Designing a small binder for a Halapricum ArsR family regulator

A binder that covers nonpolar side chains next to charged ones has a chemical problem to solve: it must push water away from the first kind without leaving the second short of partners. This largely helical site, on a putative ArsR family transcriptional regulator from Halapricum, poses that problem with leucines and alanine beside arginines and aspartates.

Target sequence, possibly one domain of the protein: MREPIMDECLQLLADGRRRRVIRCLQAAGETTVEDLTVRLLADSPDNSREKIHAELHHTHLPKLQSYGIVEYDRDSGAVQYHAHDGLEQVMDSLPVQTIVPPVKAGNR

Starting binder, 83 residues: SNVKEFGLTARVAKRLLIPFATAIDIYLKTGDEKAAEKSLKKLLKKFPLKDAEGMVKFLEANNDGGEEYTTVLRIFKKVAKQL

Co-folded model of the target and the binder:
Amino acid sequence: MREPIMDECLQLLADGRRRRVIRCLQAAGETTVEDLTVRLLADSPDNSREKIHAELHHTHLPKLQSYGIVEYDRDSGAVQYHAHDGLEQVMDSLPVQTIVPPVKAGNR
Amino acid sequence: SNVKEFGLTARVAKRLLIPFATAIDIYLKTGDEKAAEKSLKKLLKKFPLKDAEGMVKFLEANNDGGEEYTTVLRIFKKVAKQL
């Protein structure tokens, strides 16, 4: 396992879907892939639950895990977030509107 | 991937991420390619062509196949050629 350097933080955060995943993890700290799927589906109702789950399971969570940003237990679905200073610096440098979830009635 | 392979410093790449991420978020919100393009034309004006071209190569090398990423990258590349 290796910690990301700045170049890798930029790569991780270029993807808008991955920025939303990280935002959810920052808020929760510890969660499950199923809970993340539900949260992301609420933000992107045109996507299917299966597509979002597959993207998390096969792409986003393994990539984040390879840099020590998350621990993902594929058997239990548990996801643990580990804050990383470089990654959070890049997140802070992006305009707030680049990570704004869609406006939806409900969780206010 | 290392941004130096594409003629960039980390600082320059970080600054160029803002136009790309902004266009992605516009496209995700609206589905409007022209709105994303207009944003990129405005934000990329302040960057040298060589830096924008290097950023295109960096983003291409790190494309995970997301439709929004691929679409906006195509637009980013188009705008960069016009700098």

All structures and binding effects described here are inferred by computation, not measured. In this ranked series of variants, each step makes a swap in the running best and is compared with it.

1. Leu28His is predicted to be harmful. Leu28, on the binder's first helix, only grazes the target's Gly16 and Arg20, yet with histidine the model cannot place the binder reliably. Such light contacts do not explain the loss. The starting design remains the running best.

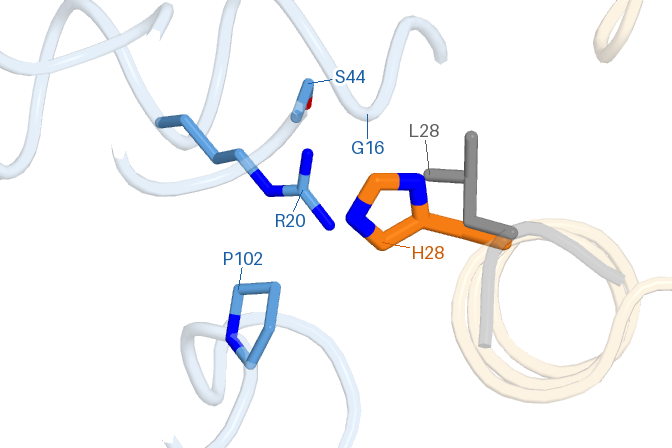
Leu28His laid onto the earlier pose, with the old side chain in gray, the new one in orange, and target Gly16, Arg20, Ser44 and Pro102 in blue. Only one of the repeated predictions is pictured each time, with dashes for its possible hydrogen bonds; only those that persist from model to model count as bonds in the text.

2. With Asn2His, predicted affinity increases greatly. Asparagine, in the binder's opening loop, merely brushes target Asp7, whereas histidine forms a hydrogen bond to it. The imidazole ring may hold a donor within better reach of the carboxylate. Elsewhere, binder Ala21 settles against target Leu94, and binder Asn62 loses its hydrogen bond to target Gln11. His2 is carried forward.

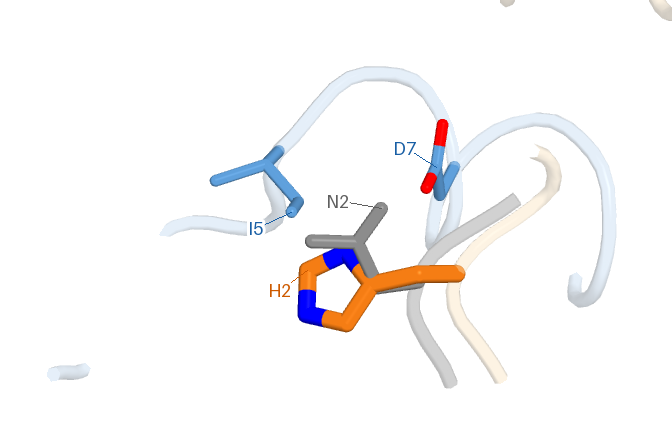
Asn2His, with target Ile5 and Asp7.

3. Lys14Gln makes the design far less likely to bind, by the model. Lys14, on the first helix, rests against target Leu10, and the glutamine variant has no dependable binding geometry. Lysine offers a long hydrocarbon stem as well as a charge, and either may be missed. Lysine stays.

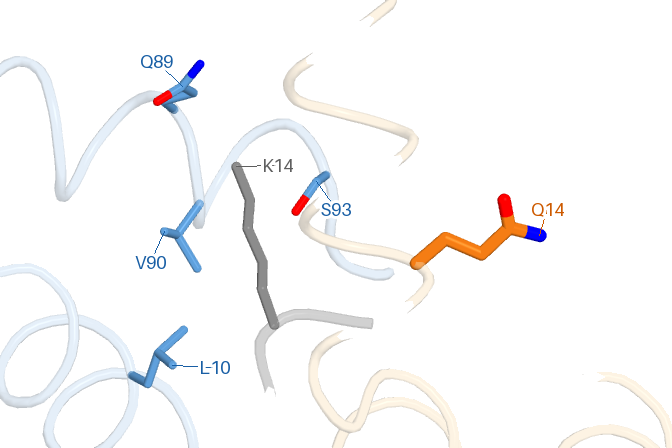
Lys14Gln laid onto the earlier pose, with target Leu10, Gln89, Val90 and Ser93.

4. After Leu28Tyr, the modelled interface deteriorates sharply. In the running best, Leu28 lies against target Gly16 and Arg20; with tyrosine, the binder's placement becomes uncertain. The ring may be hard to accommodate among its present neighbours. The swap is dropped.

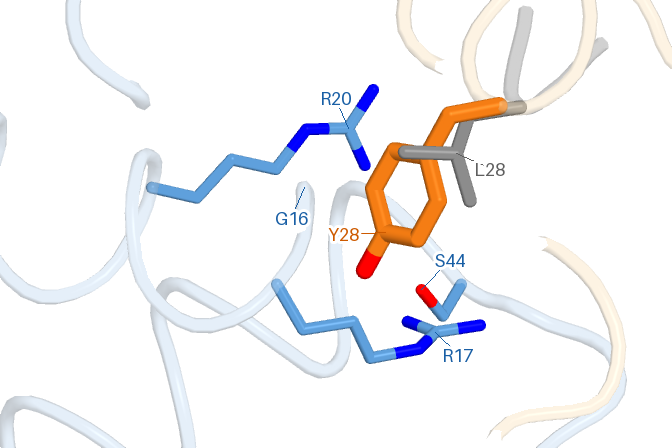
Leu28Tyr laid onto the earlier pose, with target Gly16, Arg17, Arg20 and Ser44.

5. Leu28Glu is predicted to be very harmful. A carboxylate near target Arg20 looks attractive on paper, but no convincing complex emerges to replace the one with leucine's packing. Opposite charges repay the cost of shedding water only when well positioned, which may not be possible here. The running best is unchanged.

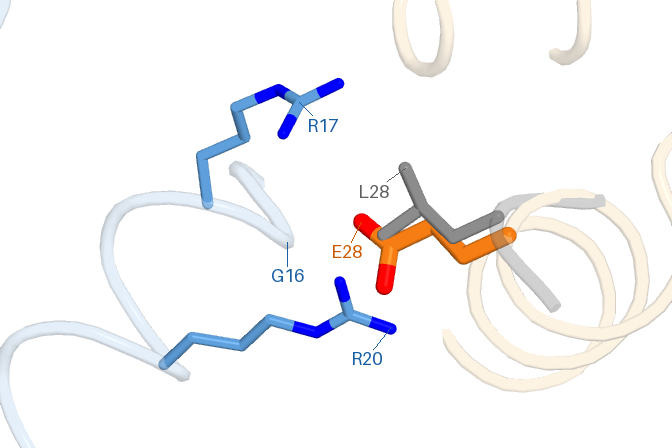
Leu28Glu laid onto the earlier pose, with target Gly16, Arg17 and Arg20.

6. With Lys14Leu, predicted affinity decreases steeply. Leucine might seem a natural partner for target Leu10, but the model finds no settled arrangement. Since neither glutamine nor leucine can stand in, lysine's reach, its charge or both probably matter. It is retained.

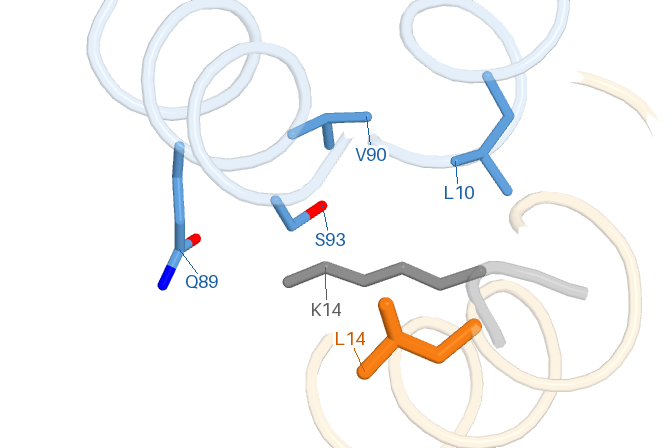
Lys14Leu laid onto the earlier pose, with target Leu10, Gln89, Val90 and Ser93.

7. Ala21Leu leaves the design much less likely to bind, by the model. Ala21, on the first helix, touches target Leu94 and hydrogen bonds through its backbone to target Arg19. Leucine reaches target Leu13 as well as Leu94, but that bond disappears and the binder shifts. Binder Phe58 and Asn62 make new contacts, while Val3 leaves target Asp7 and Lys14 leaves target Leu10. The extra bulk seems to lever the binder out of position, so alanine stays.

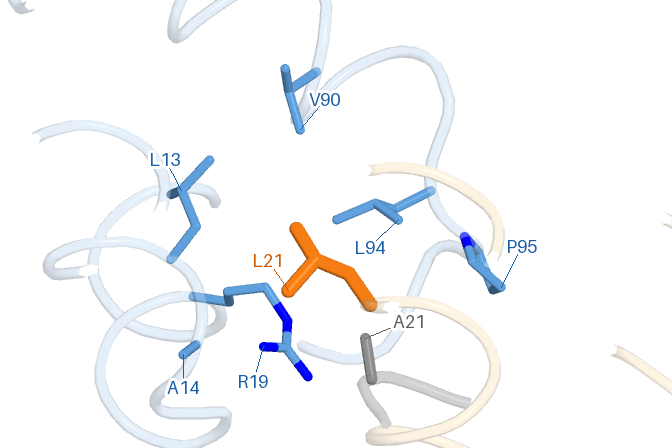
Ala21Leu, with target Leu13, Ala14, Arg19 and Leu94.

8. Ala13Glu is predicted to do substantial harm. Ala13, also on the first helix, sits just within reach of target Leu10, and the variant cannot be placed with confidence. A larger, charged group probably suits this nonpolar neighbour poorly. The swap is set aside.

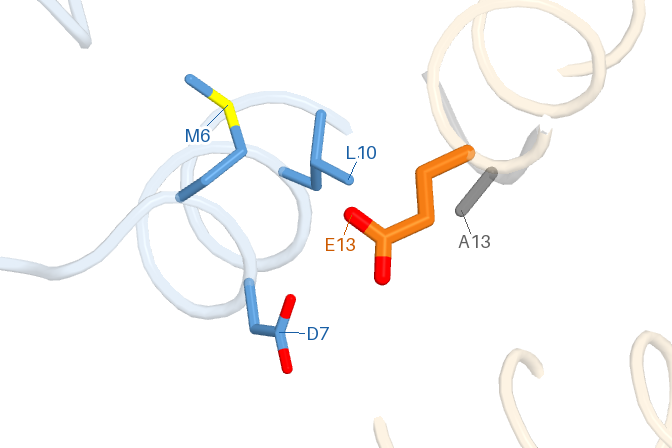
Ala13Glu laid onto the earlier pose, with target Met6, Asp7 and Leu10.

9. With Phe58Val, the modelled interface deteriorates severely. From the binder's third helix, the phenyl ring covers target Leu10 and Gln11. The valine variant has no well-defined position on the target, plausibly because a short, branched side chain cannot span the same gap. Phe58 is kept.

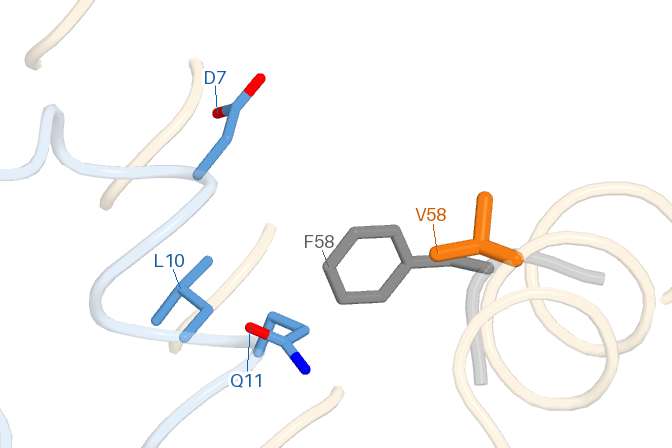
Phe58Val laid onto the earlier pose, with target Asp7, Leu10 and Gln11.

10. Asp25Asn brings a large decrease in predicted affinity. Asp25, on the first helix, forms a salt bridge with target Arg19, and with asparagine the modelled complex becomes unreliable. Because the swap removes the charge while nearly preserving the shape, charge is the likely requirement. Aspartate remains.

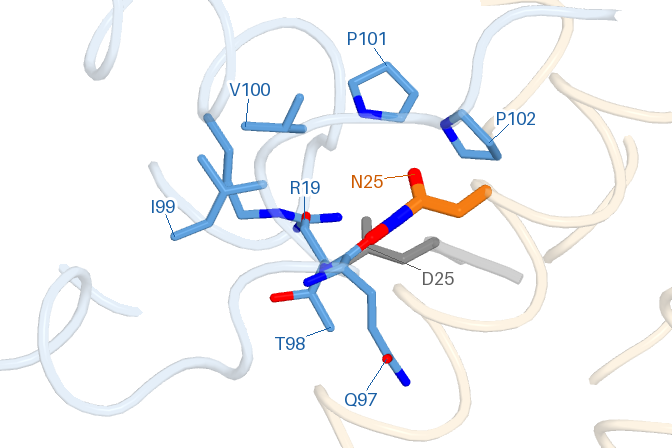
Asp25Asn, with target Arg19 and the stretch from Gln97 to Pro102.

11. Ala10Ile makes binding far less likely, by the model. Ala10, on the first helix, lightly touches target Met6, Asp7 and Leu10. Isoleucine yields no trustworthy arrangement, which suggests that light contact need not mean spare room. The running best keeps alanine.

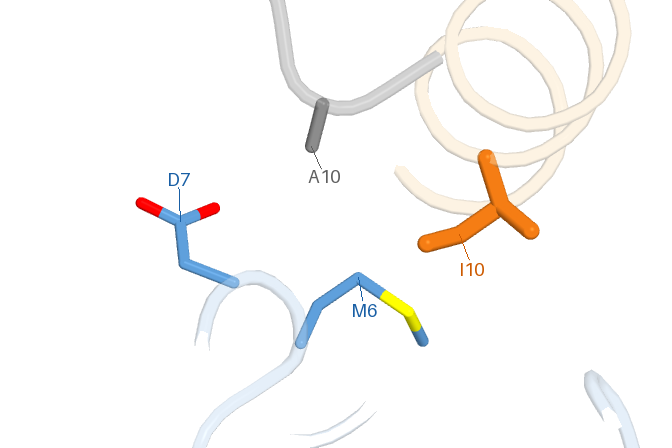
Ala10Ile laid onto the earlier pose, with target Met6 and Asp7.

12. Glu68Ala is predicted to be strongly harmful. Glu68, on the binder's fourth helix, makes a salt bridge with target Arg17. Alanine cannot, and the binder's position is left unresolved. As at position 25, an acid facing an arginine appears important, and it stays.

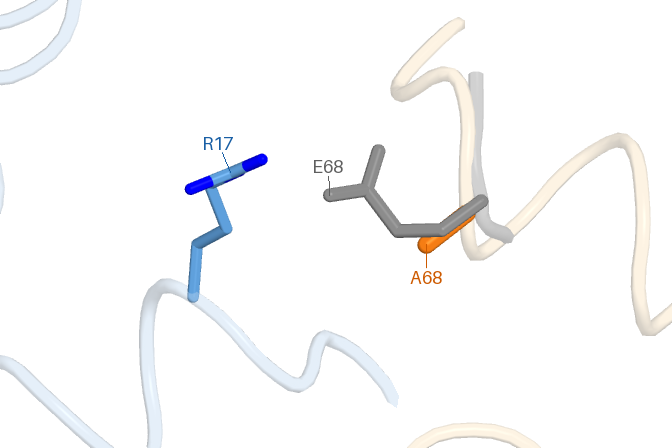
Glu68Ala laid onto the earlier pose, with target Arg17.

13. With Ile24Ser, the modelled interface improves greatly. Ile24, on the first helix, only skims target Ala14, Gly16 and Arg19, while serine forms a hydrogen bond with Arg19. The gain may come from that polar partnership, from removing bulk beside the target helix, or from both. Ser24 joins His2 in the running best.

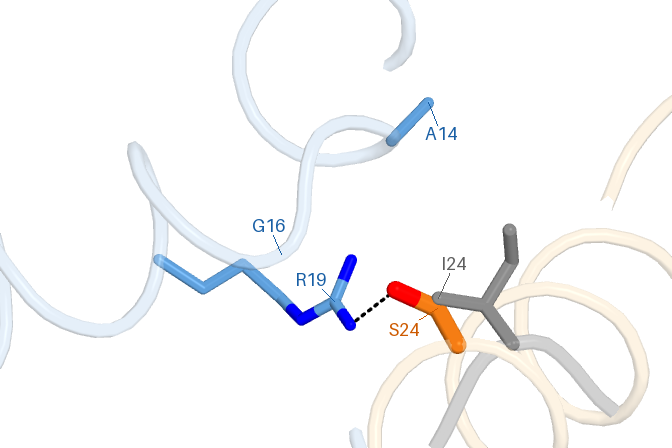
Ile24Ser, with target Ala14, Gly16 and Arg19.

14. Leu28His, made this time alongside His2 and Ser24, is predicted to be helpful. Leucine rests on target Gly16, whereas histidine lies against target Arg20 and hydrogen bonds to both Arg20 and Asp43, as suits a ring that can accept and donate. Binder Glu68 gains a salt bridge to target Arg20, and Ala10 meets target Met6. In exchange, binder Ser24 loses its bond to Arg19, and Asp64 parts from target Thr59 and Lys63. The contrast with step 1 shows that a swap's predicted value depends on the rest of the sequence. His28 is carried forward.

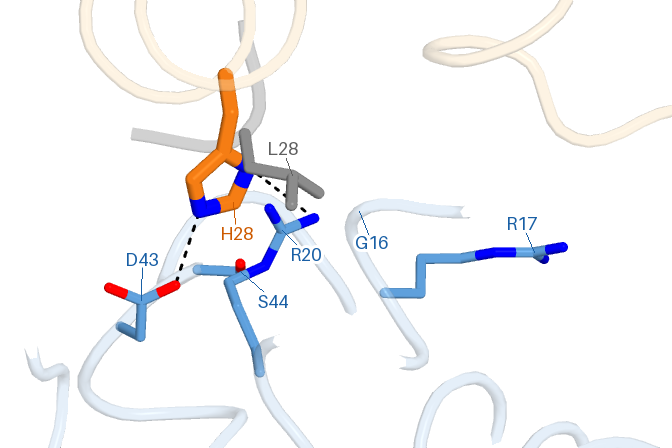
Leu28His, with target Gly16, Arg17, Arg20, Asp43 and Ser44.

15. His28Arg decreases predicted affinity. Histidine's hydrogen bonds give way to glancing contacts with target Asp43, Ser44, Gln97 and Val100, and binder Glu68 loses its bridge to target Arg20. New packing elsewhere, including binder Lys29 on target Pro102, does not compensate. A long cation is probably a poor neighbour for Arg20. Histidine stays.

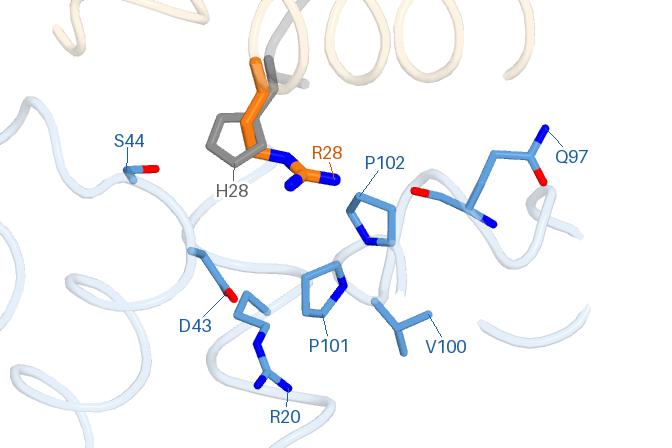
His28Arg, with target Arg20, Asp43, Ser44, Gln97 and Val100.

16. His28Tyr leaves predicted affinity about the same. Tyrosine lies against target Arg20, Asp43 and Ser44, and hydrogen bonds to the side chain and backbone of Asp43, apparently making up for histidine's bond to Arg20. This variant differs from that of step 4 only by Ile24Ser, so the smaller residue one helical turn away may be what lets a ring fit. The running best keeps His28.

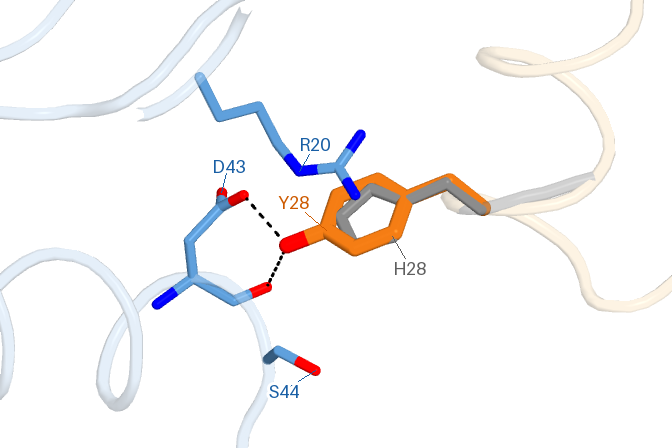
His28Tyr, with target Arg20, Asp43 and Ser44.

17. Asn62Tyr is predicted to be harmless, with no clear benefit. In the running best, Asn62 on the third helix touches target Gln11 and again hydrogen bonds to it. Tyrosine keeps only the packing, while binder Asp64 regains target Thr59 and Lys63. The hydrogen bond appears dispensable, but the swap is not adopted.

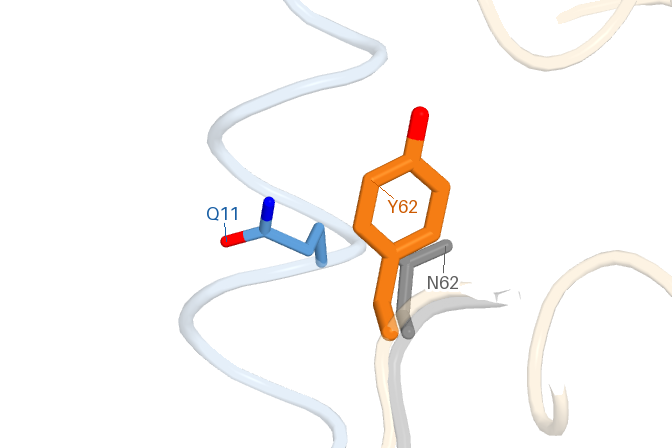
Asn62Tyr, with target Gln11.

18. After Phe58His, the modelled interface deteriorates. Histidine keeps contact with target Leu10 but trades Gln11 for Asp7, and the binder moves. Its Glu5 meets target Ile5 and its Phe6 meets Cys9 and Leu12, while its Val3 and Ala10 leave target Asp7 and Met6, respectively. Taken with the valine result, this suggests a need for both size and nonpolar character. Phenylalanine remains.

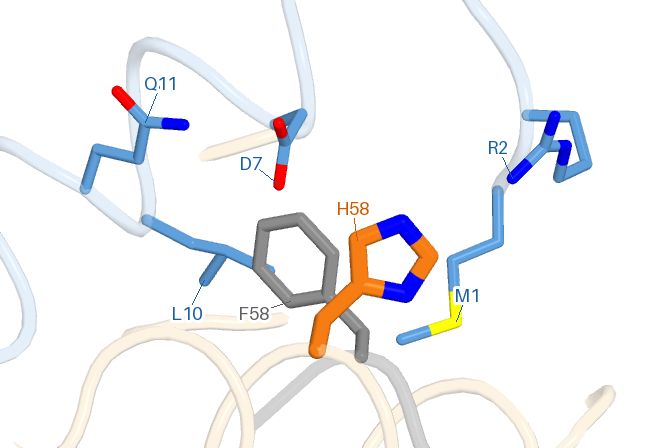
Phe58His, with target Asp7, Leu10 and Gln11.

19. With Asn62Gln, the design is about as likely to bind as before, by the model. The longer amide still touches target Gln11 but makes no hydrogen bond to it, and binder Phe20 loses contact with target Ala14. As with tyrosine, simple packing seems sufficient here. Asn62 is retained.

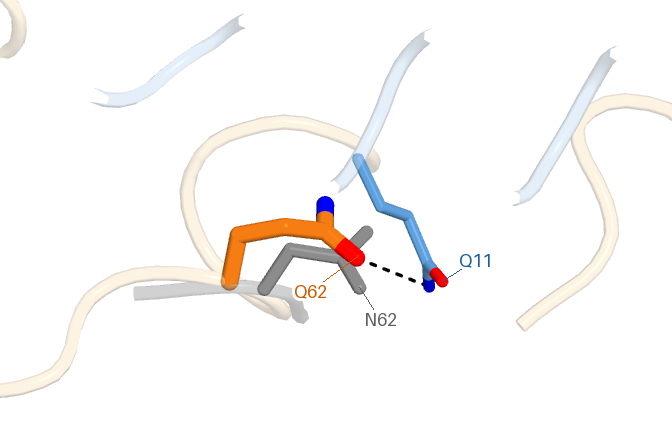
Asn62Gln, with target Gln11.

The best design overall is that of step 14, Asn2His + Ile24Ser + Leu28His. It is predicted to bind far better than the start, and its interface is modelled with confidence.

Its sequence: SHVKEFGLTARVAKRLLIPFATASDIYHKTGDEKAAEKSLKKLLKKFPLKDAEGMVKFLEANNDGGEEYTTVLRIFKKVAKQL

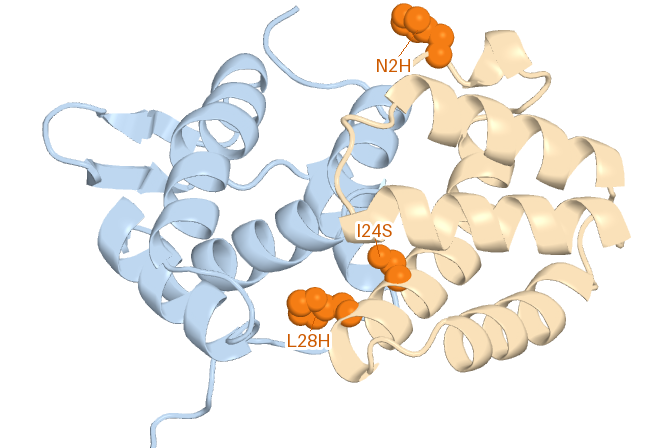
The whole final complex, with the target in pale blue, the binder in pale orange, and the side chains of Asn2His + Ile24Ser + Leu28His as orange spheres.

Against this target, the predictions favor a closely packed centre with polar partners around it. The target's Leu10, Ala14, Leu94 and Pro95 are covered by binder Lys14, Leu17, Ile18, Phe20, Phe58 and Tyr69. Of these, only positions 14 and 58 are varied, and they favor a long lysine and a large nonpolar ring, respectively. Nearby, alanine is preferred to the larger residues tried at binder positions 10, 13 and 21.

Around that centre, the predictions favor acids at binder positions 25 and 68 facing the target's arginines, and histidine at position 2, although its bond to target Asp7 is not evident in the final model. They favor a small serine at 24, together with a hydrogen-bonding ring, histidine or tyrosine, at 28 beside target Arg20 and Asp43. Position 62 accepts asparagine, glutamine or tyrosine. The changes to avoid, by the model, are crowding the alanine positions, replacing Lys14, shrinking Phe58 or making it polar, neutralizing either acid, and giving position 28 a charge, or a ring while isoleucine still occupies 24.